# Editing a nanobody against a DUF736 domain-containing protein

The surface this nanobody covers is a patch of strands and adjoining loops, mixing charged, polar and hydrophobic side chains, on a DUF736 domain-containing protein from Hyphomicrobiales.

Target sequence: MASTLATLSRTENGFRGTLSTLTIKAPIAVLENRTKKDGSDEPDFRVIATKNGFEVGAAWTRTTKTSGKEYISVSLTAPEFGKIFANIAQAPGGKEDEYVMIWNPGEN

Starting nanobody: EVQLVESGGGVVQPGGSLRLSCAASGFSVRFIGLYWYRQAAGIERELIASISSFGKTRYVDSVKGRFTISRDNSENTMYLQMNSLRAEDTGLYYCARYRDEYYRSPDDDDGAYLYWGQGTLVTVSS

Predicted structure:
Amino acid sequence: MASTLATLSRTENGFRGTLSTLTIKAPIAVLENRTKKDGSDEPDFRVIATKNGFEVGAAWTRTTKTSGKEYISVSLTAPEFGKIFANIAQAPGGKEDEYVMIWNPGEN
Amino acid sequence: EVQLVESGGGVVQPGGSLRLSCAASGFSVRFIGLYWYRQAAGIERELIASISSFGKTRYVDSVKGRFTISRDNSENTMYLQMNSLRAEDTGLYYCARYRDEYYRSPDDDDGAYLYWGQGTLVTVSS
């Protein structure tokens, strides 16, 4: 079962929105790492809490082997919750500039 | 209604160049990943180039260095510049976009839905 951790809007340099969990509601920006070189293990994006500049995570654009379609994997790390993994996907309802950050806790 | 219309195909000699266009309607190309596929006779369509919504380009090895994908947001159009064409580049060229920009889960790859154009024919004659 998937849970929405954030609602996001597309910006020129990434995404912006609100991280919302049981105990957290924080504005965040997902910012493109514009200095990354191809082939580097550096993230494609950094995830920043906009109120205080705390880097809460990072994201990578990857491709699937079957179709070659891109997906964005996100790692969030903070003292409040440890480490969690998610994906950024287009939001339901078909609007092209609306996105969600989806937590998939695996088979559970 | 989402539509993609390819143009710019034709007959060209080996070593020649062509520029393909993919005119989009029903959506803005500005914030979406776009893809070029080709299909030679008797083979499945193959992905050859892509441009992400953030402008990152990717190419398969067989076209890398010879083909360049680009996007013009003001004309709502994607392009494929093809240089140093070879006989094996002959085929029907399609542009495409996915219905959803990014997968909701990396494990859902098999369910990807694509919008396709009608294709434009490129023939590299010897």
């Amino acid at each position: 079962m998937a849970s929405t951790l954030a609602t996001l809007s597309r910006t020129e340099n990434g995404f912006r929105g609100t991280l919302s969990t049981l105990t957290i509601k924080a504005p965040i920006a997902v910012l493109e790492n514009r200095t990354k070189k191809d082939g580097s293990d550096e993230p494609d994006f950094r995830v920043i809490a906009t109120k205080n500049g705390f880097e809460v995570g990072a994201a990578w654009t990857r491709t699937t082997k079957t179709s070659g379609k891109e997906y964005i994997s996100v790692s969030l790390t903070a003292p409040e919750f440890g480490k969690i993994f998610a994906n950024i996907a287009q939001a339901p309802g078909g609007k092209e500039d609306e996105y969600v950050m989806i937590w998939n806790p695996g088979e559970n | 209604e989402v539509q993609l219309v390819e143009s710019g195909g034709g007959v060209v000699q080996p070593g020649g160049s062509l520029r393909l266009s993919c005119a989009a309607s029903g959506f803005s190309v500005r914030f979406i990943g776009l893809y070029w596929y080709r299909q030679a006779a008797g083979i499945e369509r193959e992905l050859i180039a892509s441009i992400s919504s953030f402008g990152k380009t990717r190419y398969v090895d067989s076209v890398k260095g010879r083909f360049t994908i680009s996007r013009d947001n003001s004309e709502n159009t994607m392009y494929l510049q093809m240089n140093s064409l070879r006989a094996e580049d002959t085929g029907l060229y399609y542009c495409a976009r996915y219905r959803d920009e990014y997968y909701r889960s990396p494990d859902d790859d098999d369910g990807a839905y694509l919008y396709w154009g009608q294709g434009t024919l490129v023939t590299v004659s010897s």

All structures and outcomes here are computed, so treat them as plausible but unmeasured. Numbering is sequential along each chain, not an antibody scheme. Each round edits the parent, meaning the best design so far.

## Round 1: tyrosine in place of Phe54

In CDR2, Phe54 nestles against target Arg10, Gly14, Phe15, Glu32 and Phe45. The variant's predicted interaction loses much of the parent's strength. No reliable pose emerges, perhaps because the site cannot accommodate an added hydroxyl.

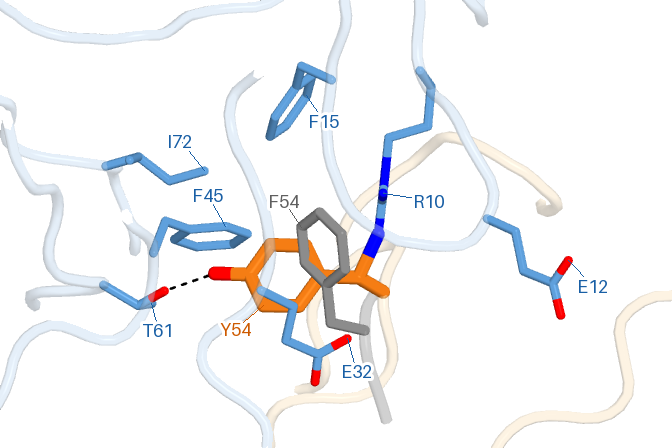
Tyrosine (orange) in place of Phe54 (gray), with target residues in blue, including Arg10, Phe15, Glu32 and Phe45. Each close-up shows one of several predicted models, with close polar atoms joined by dashes; the discussion ignores those that don't recur across predictions.

## Round 2: threonine in place of Glu101

Glu101 in CDR3 touches target Tyr99 and makes a backbone hydrogen bond to target Gln90. With threonine in place, predicted binding falls. The pose is uncertain, so contacts cannot explain why.

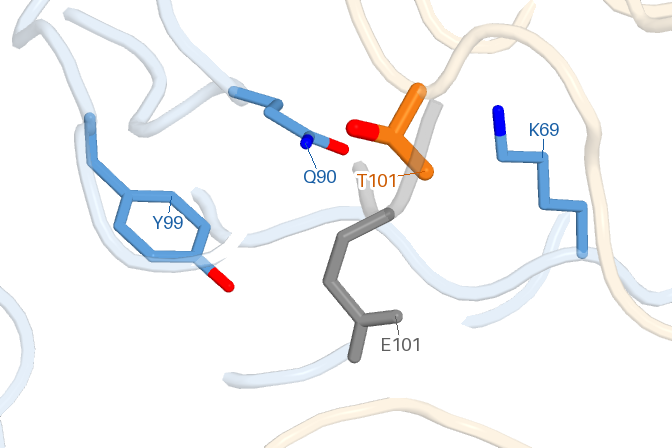
Threonine in place of Glu101, overlaid on the parent's pose near target Lys69, Gln90 and Tyr99.

## Round 3: aspartate in place of Ser28, methionine in place of Phe31, asparagine in place of Ser53

Ser28 grazes target Glu96, while Phe31 rests against target Arg10 and Ser53 hydrogen-bonds to it. This variant is expected to lose considerable affinity. It cannot be placed reliably, and no single edit can be blamed.

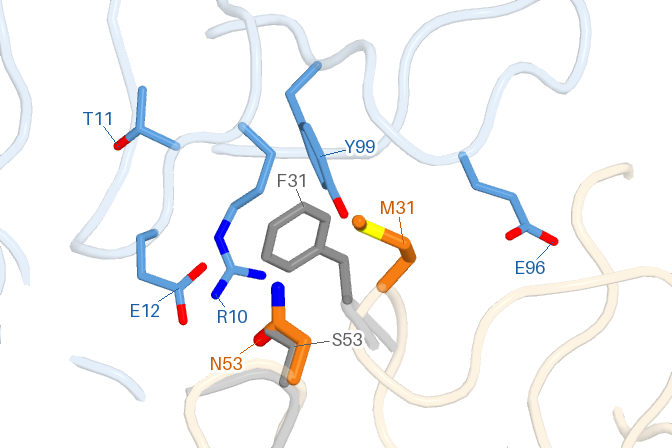
Methionine in place of Phe31 and asparagine in place of Ser53, overlaid on the parent's pose near target Arg10 and Glu12.

## Round 4: leucine in place of Ser52

Ser52 scarcely reaches target Glu70. This CDR2 edit strengthens modelled binding, and the variant becomes the parent. Leucine lies against target Thr63 and Glu70, probably filling space that serine leaves empty. Binder Phe31, Tyr35 and Ser53 gain hydrogen bonds, although binder Arg58 loses its salt bridge.

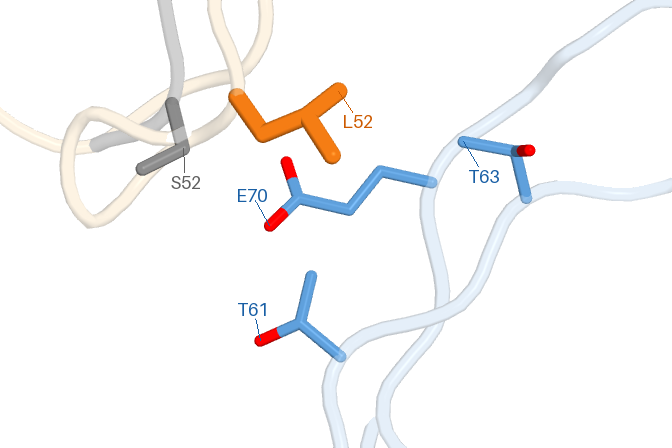
Leucine in place of Ser52, beside target Thr61, Thr63 and Glu70.

## Round 5: tryptophan in place of Asp100, serine in place of Glu101

The backbones of these CDR3 residues hydrogen-bond to target Lys69 and Gln90, respectively. The computed interaction loses strength against the parent. Tryptophan touches both partners, but serine holds nothing steadily. The added packing apparently fails to repay the lost bonds.

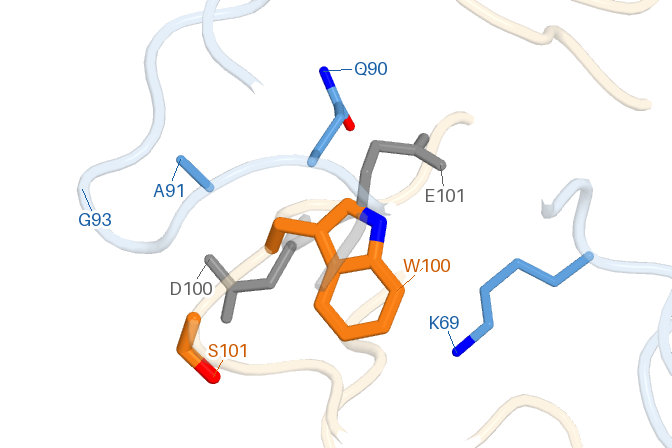
Tryptophan in place of Asp100 and serine in place of Glu101, near target Lys69 and Gln90.

## Round 6: arginine in place of Phe31, leucine in place of Tyr102, glycine in place of Pro106

Phe31 contacts target Arg10, Tyr102's backbone bonds to target Lys69, and Pro106 leans on target Tyr71. With these edits in place, predicted binding rises, and all three carry forward.

Leu102 settles among target Glu70, Ile72, Ile88, Ala89 and Tyr99 and pairs backbones with target Gln90. Arg31 forms a salt bridge with target Asp97 but sits near the like-charged target Arg10, while Gly106 makes little contact. Leucine's fit to a largely hydrophobic patch is a plausible reason, though no variant isolates it.

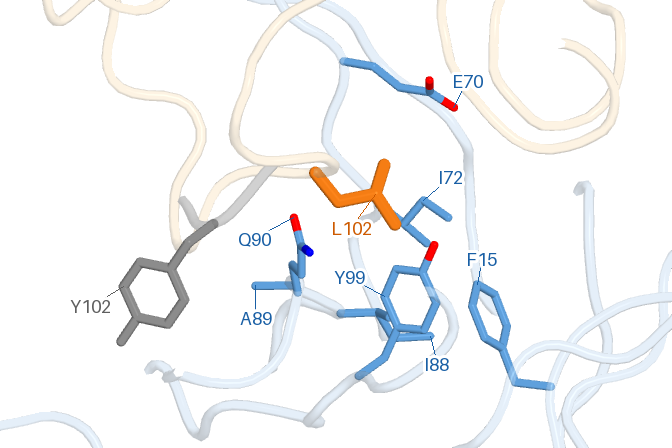
Leucine in place of Tyr102 near target Ile72, Ile88 and Tyr99, with the old binder overlaid on the new pose.

## Round 7: serine in place of Leu52, methionine in place of Ser53, aspartate in place of Arg99

Leu52 touches target Thr63 and Glu70, Ser53 hydrogen-bonds to target Arg10 and Glu70, and Arg99 brushes target Gln90. The variant is predicted to lose much of its affinity. No dependable pose results, though undoing the helpful leucine probably contributes.

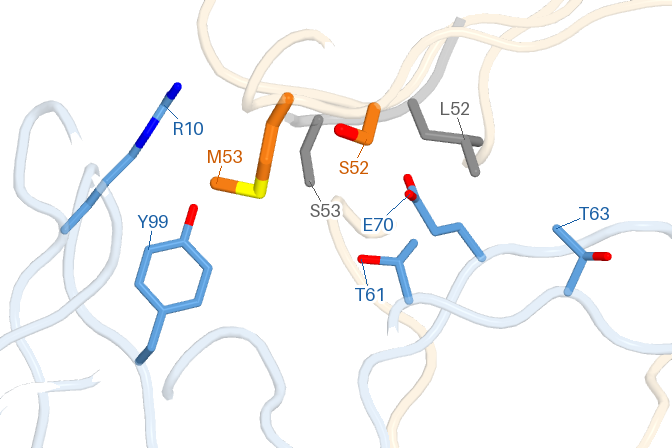
Serine in place of Leu52 and methionine in place of Ser53, near target Arg10, Thr63 and Glu70.

## Round 8: glutamate in place of Asp108

In this parent, Asp108 of CDR3 hydrogen-bonds to hydroxyls and backbone along the target's Thr64–Ser67 loop. The edit weakens computed binding. Glutamate keeps the charge but makes no lasting contact, suggesting that the loop needs aspartate's shorter reach.

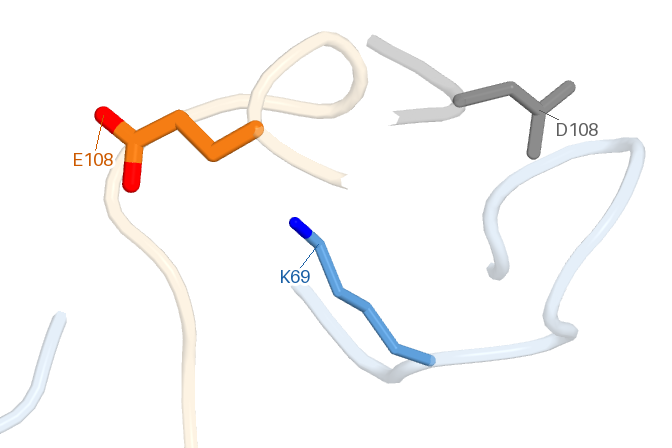
Glutamate in place of Asp108 near target Lys69, with the old binder overlaid on the new pose.

## Round 9: tyrosine in place of Asp100, leucine in place of Asp108

Asp100 now only skims target Gln90, while Asp108 grips the target's Thr64–Ser67 loop. The modelled interaction is far weaker than the parent's. Tyrosine stays marginal and leucine loses hold of the loop, likely because its side chain cannot accept hydrogen bonds.

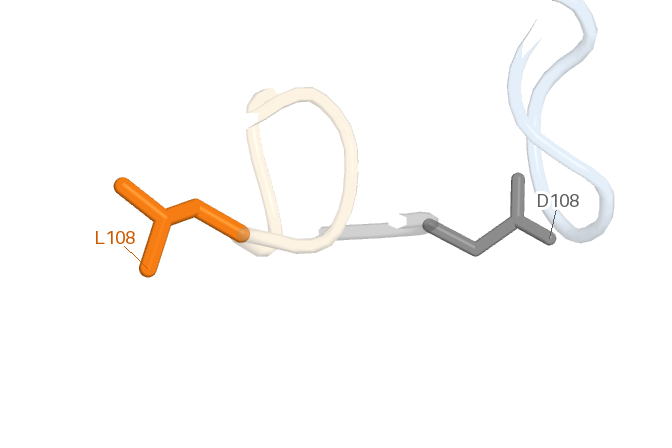
Leucine in place of Asp108, with the old binder overlaid on the new pose and no target residue close enough to draw.

## Round 10: tryptophan in place of Arg31, asparagine in place of Arg58

Arg31 contacts target Arg10 and Asp97, and Arg58 rests on target Thr63. With both edits in place, predicted binding falls. Tryptophan covers target Arg10 and Thr11 but gives up the salt bridge, while asparagine hardly reaches target Thr63. Either loss could matter.

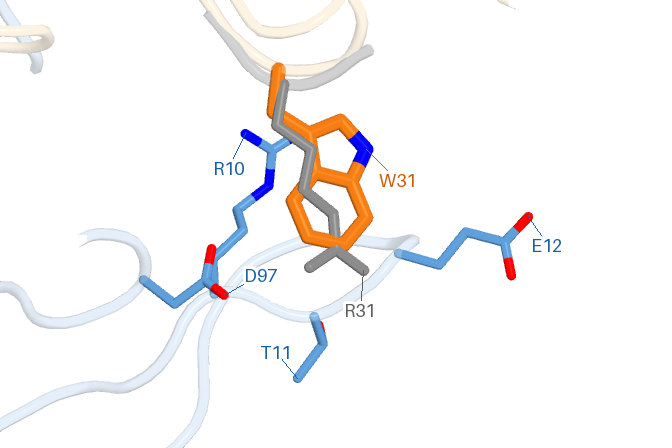
Tryptophan in place of Arg31, near target Arg10, Thr11 and Asp97.

## Round 11: serine in place of Leu52, tyrosine in place of Arg104

Leu52 lies against target Thr63 and Glu70, and Arg104's backbone bonds to target Asn87. Expect this variant to lose a great deal of affinity. Tyrosine meets target Tyr71 and Asn87, but serine makes little contact and binder Ser53 loses its bonds to target Glu70. That roughly reverses round 4, suggesting leucine also positions its neighbour.

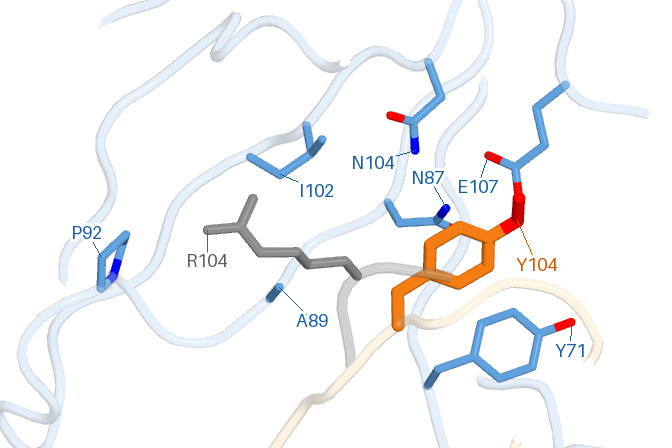
Tyrosine in place of Arg104, near target Tyr71, Asn87 and Ala89.

## Round 12: asparagine in place of Tyr35, lysine in place of Leu102, leucine in place of Tyr103

Tyr35 and Tyr103 bond to the backbone of target Glu70, and Leu102 occupies the hydrophobic patch. These CDR1 and CDR3 edits sharply weaken predicted binding. Asn35 bonds to the backbone of target Gly68 instead, Leu103 grazes target Ala89, and Lys102 finds no stable partner. Burying lysine's charge would be costly, but the lost bonds may matter too.

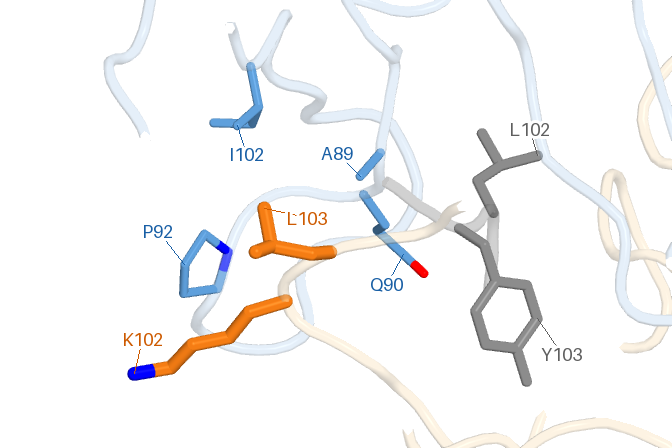
Lysine in place of Leu102 and leucine in place of Tyr103 near target Ala89 and Gln90, with the old binder overlaid on the new pose.

## Round 13: alanine in place of Tyr103

Tyr103 touches target Lys69 and pairs backbones with target Glu70. The predicted interaction gains strength over the parent, and alanine carries forward. Both contacts survive, while binder Lys56 and Gly106 gain bonds to the backbones of target Thr61 and Lys65, respectively. Removing the ring may let the binder settle closer.

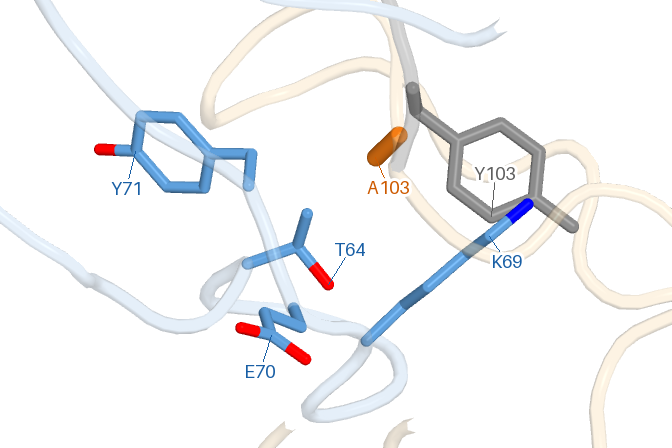
Alanine in place of Tyr103, beside target Lys69, Glu70 and Tyr71.

## Round 14: arginine in place of Gly33, glutamate in place of Gly106

Gly33 in CDR1 brushes target Glu70, and Gly106 pairs backbones with target Lys65. With these edits in place, modelled binding falls steeply. The pose is unresolved; either site may need glycine's small size or flexibility.

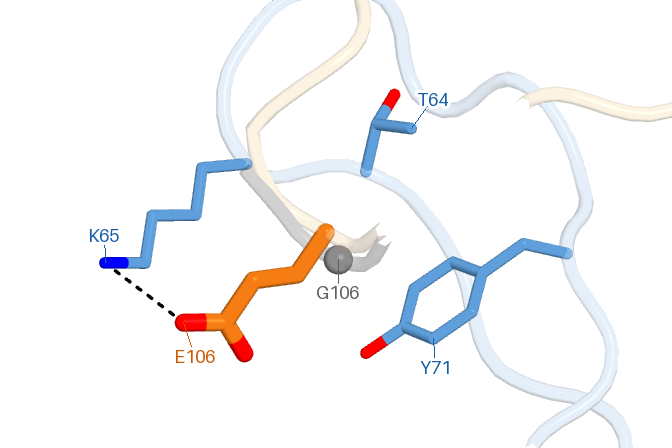
Glutamate in place of Gly106, near target Thr64, Lys65 and Tyr71.

## Round 15: tyrosine in place of both Arg31 and Ala103

Arg31 engages target Arg10 and Asp97, while Ala103 meets target Lys69 and Glu70. The variant is expected to suffer a large loss of affinity. Tyr31 trades the salt bridge for a hydrogen bond to target Glu12, and binder positions 103 and 106 lose their backbone pairings. Round 13 suggests that the restored ring at 103 is partly responsible.

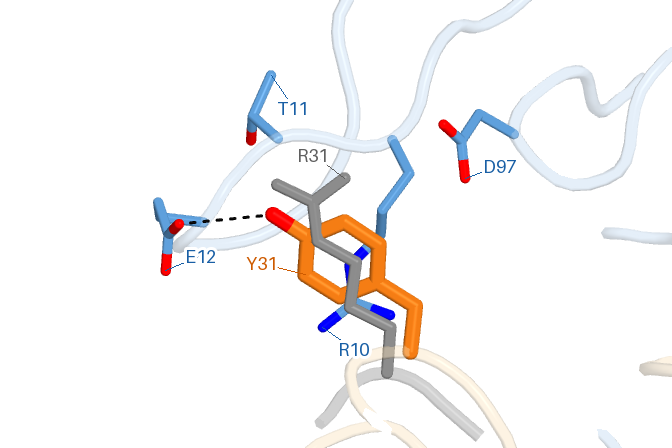
Tyrosine in place of Arg31, near target Arg10, Glu12 and Asp97.

## Round 16: phenylalanine in place of Arg31, asparagine in place of Glu101

Arg31 still sits by target Arg10 and Asp97, and Glu101 contacts target Gln90 and Tyr99. This pair of edits strengthens predicted binding, and both carry forward. Phe31 lies against target Arg10 and Glu12, while Asn101 bonds to target Tyr99 and, through its backbone, target Gln90. Relief of charge repulsion, the added backbone bond, or both may outweigh the lost salt bridge.

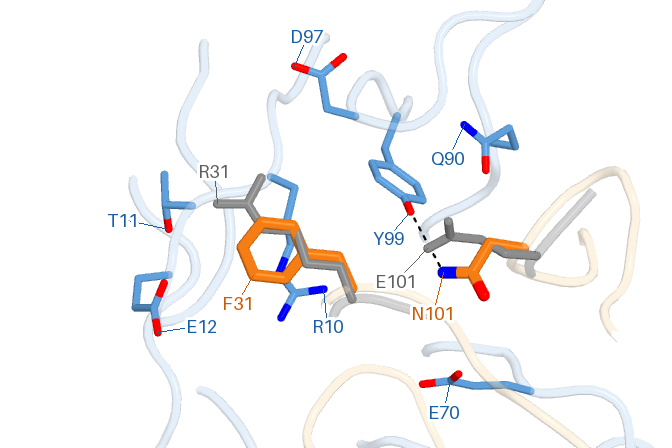
Phenylalanine in place of Arg31 and asparagine in place of Glu101, near target Arg10, Glu12, Gln90 and Tyr99.

## Round 17: lysine in place of Leu52, tryptophan in place of Asn101

Leu52 now touches target Thr61 and Glu70, and Asn101 bonds to target Gln90 and Tyr99. The computed interaction loses a great deal of strength against the parent. Lysine contacts target Glu70 and the backbone of target Gly68, while tryptophan merely leans on target Tyr99. Lost hydrogen bonds from binder positions 35 and 101 are a likely cost.

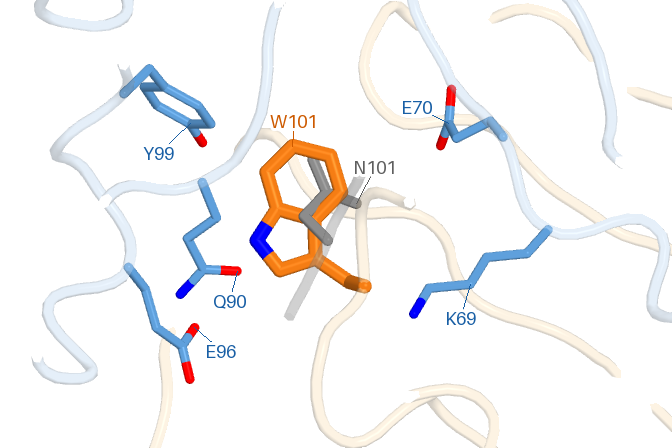
Tryptophan in place of Asn101, near target Gln90, Glu96 and Tyr99.

## What this target wants from a binder

The best design comes from round 16 and is predicted to bind far better than the start, with a confidently modelled interface. It differs by carrying Leu52, Asn101, Leu102, Ala103 and Gly106.

Final nanobody: EVQLVESGGGVVQPGGSLRLSCAASGFSVRFIGLYWYRQAAGIERELIASILSFGKTRYVDSVKGRFTISRDNSENTMYLQMNSLRAEDTGLYYCARYRDNLARSGDDDDGAYLYWGQGTLVTVSS

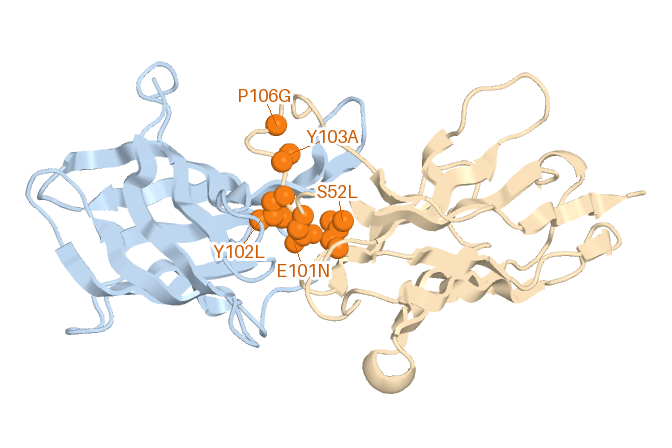
The final complex, with the target pale blue, the binder pale orange and side chains that differ from the start as orange spheres.

In CDR1 and CDR2, the predictions favor Phe31 and Phe54 around target Arg10, leucine at 52 against target Thr61 and Glu70, and hydrogen bonds from Tyr35 and Ser53 to target Glu70.

In CDR3, they favor a polar Asn101 beside target Gln90 and Tyr99, an aliphatic Leu102 against target Ile72 and Ile88, small residues at 103 and 106, and the short carboxylate of Asp108 at the target's Thr64–Ser67 loop. Among the retained edits, only Leu52 and Ala103 show their benefit alone.

The predictions disfavor even the conservative tyrosine at binder position 54 and glutamate at 108, as well as threonine at 101. Combined edits also argue, less directly, against lysine at 52 or 102, tryptophan at 100 or 101, and long charged side chains at 33 or 106.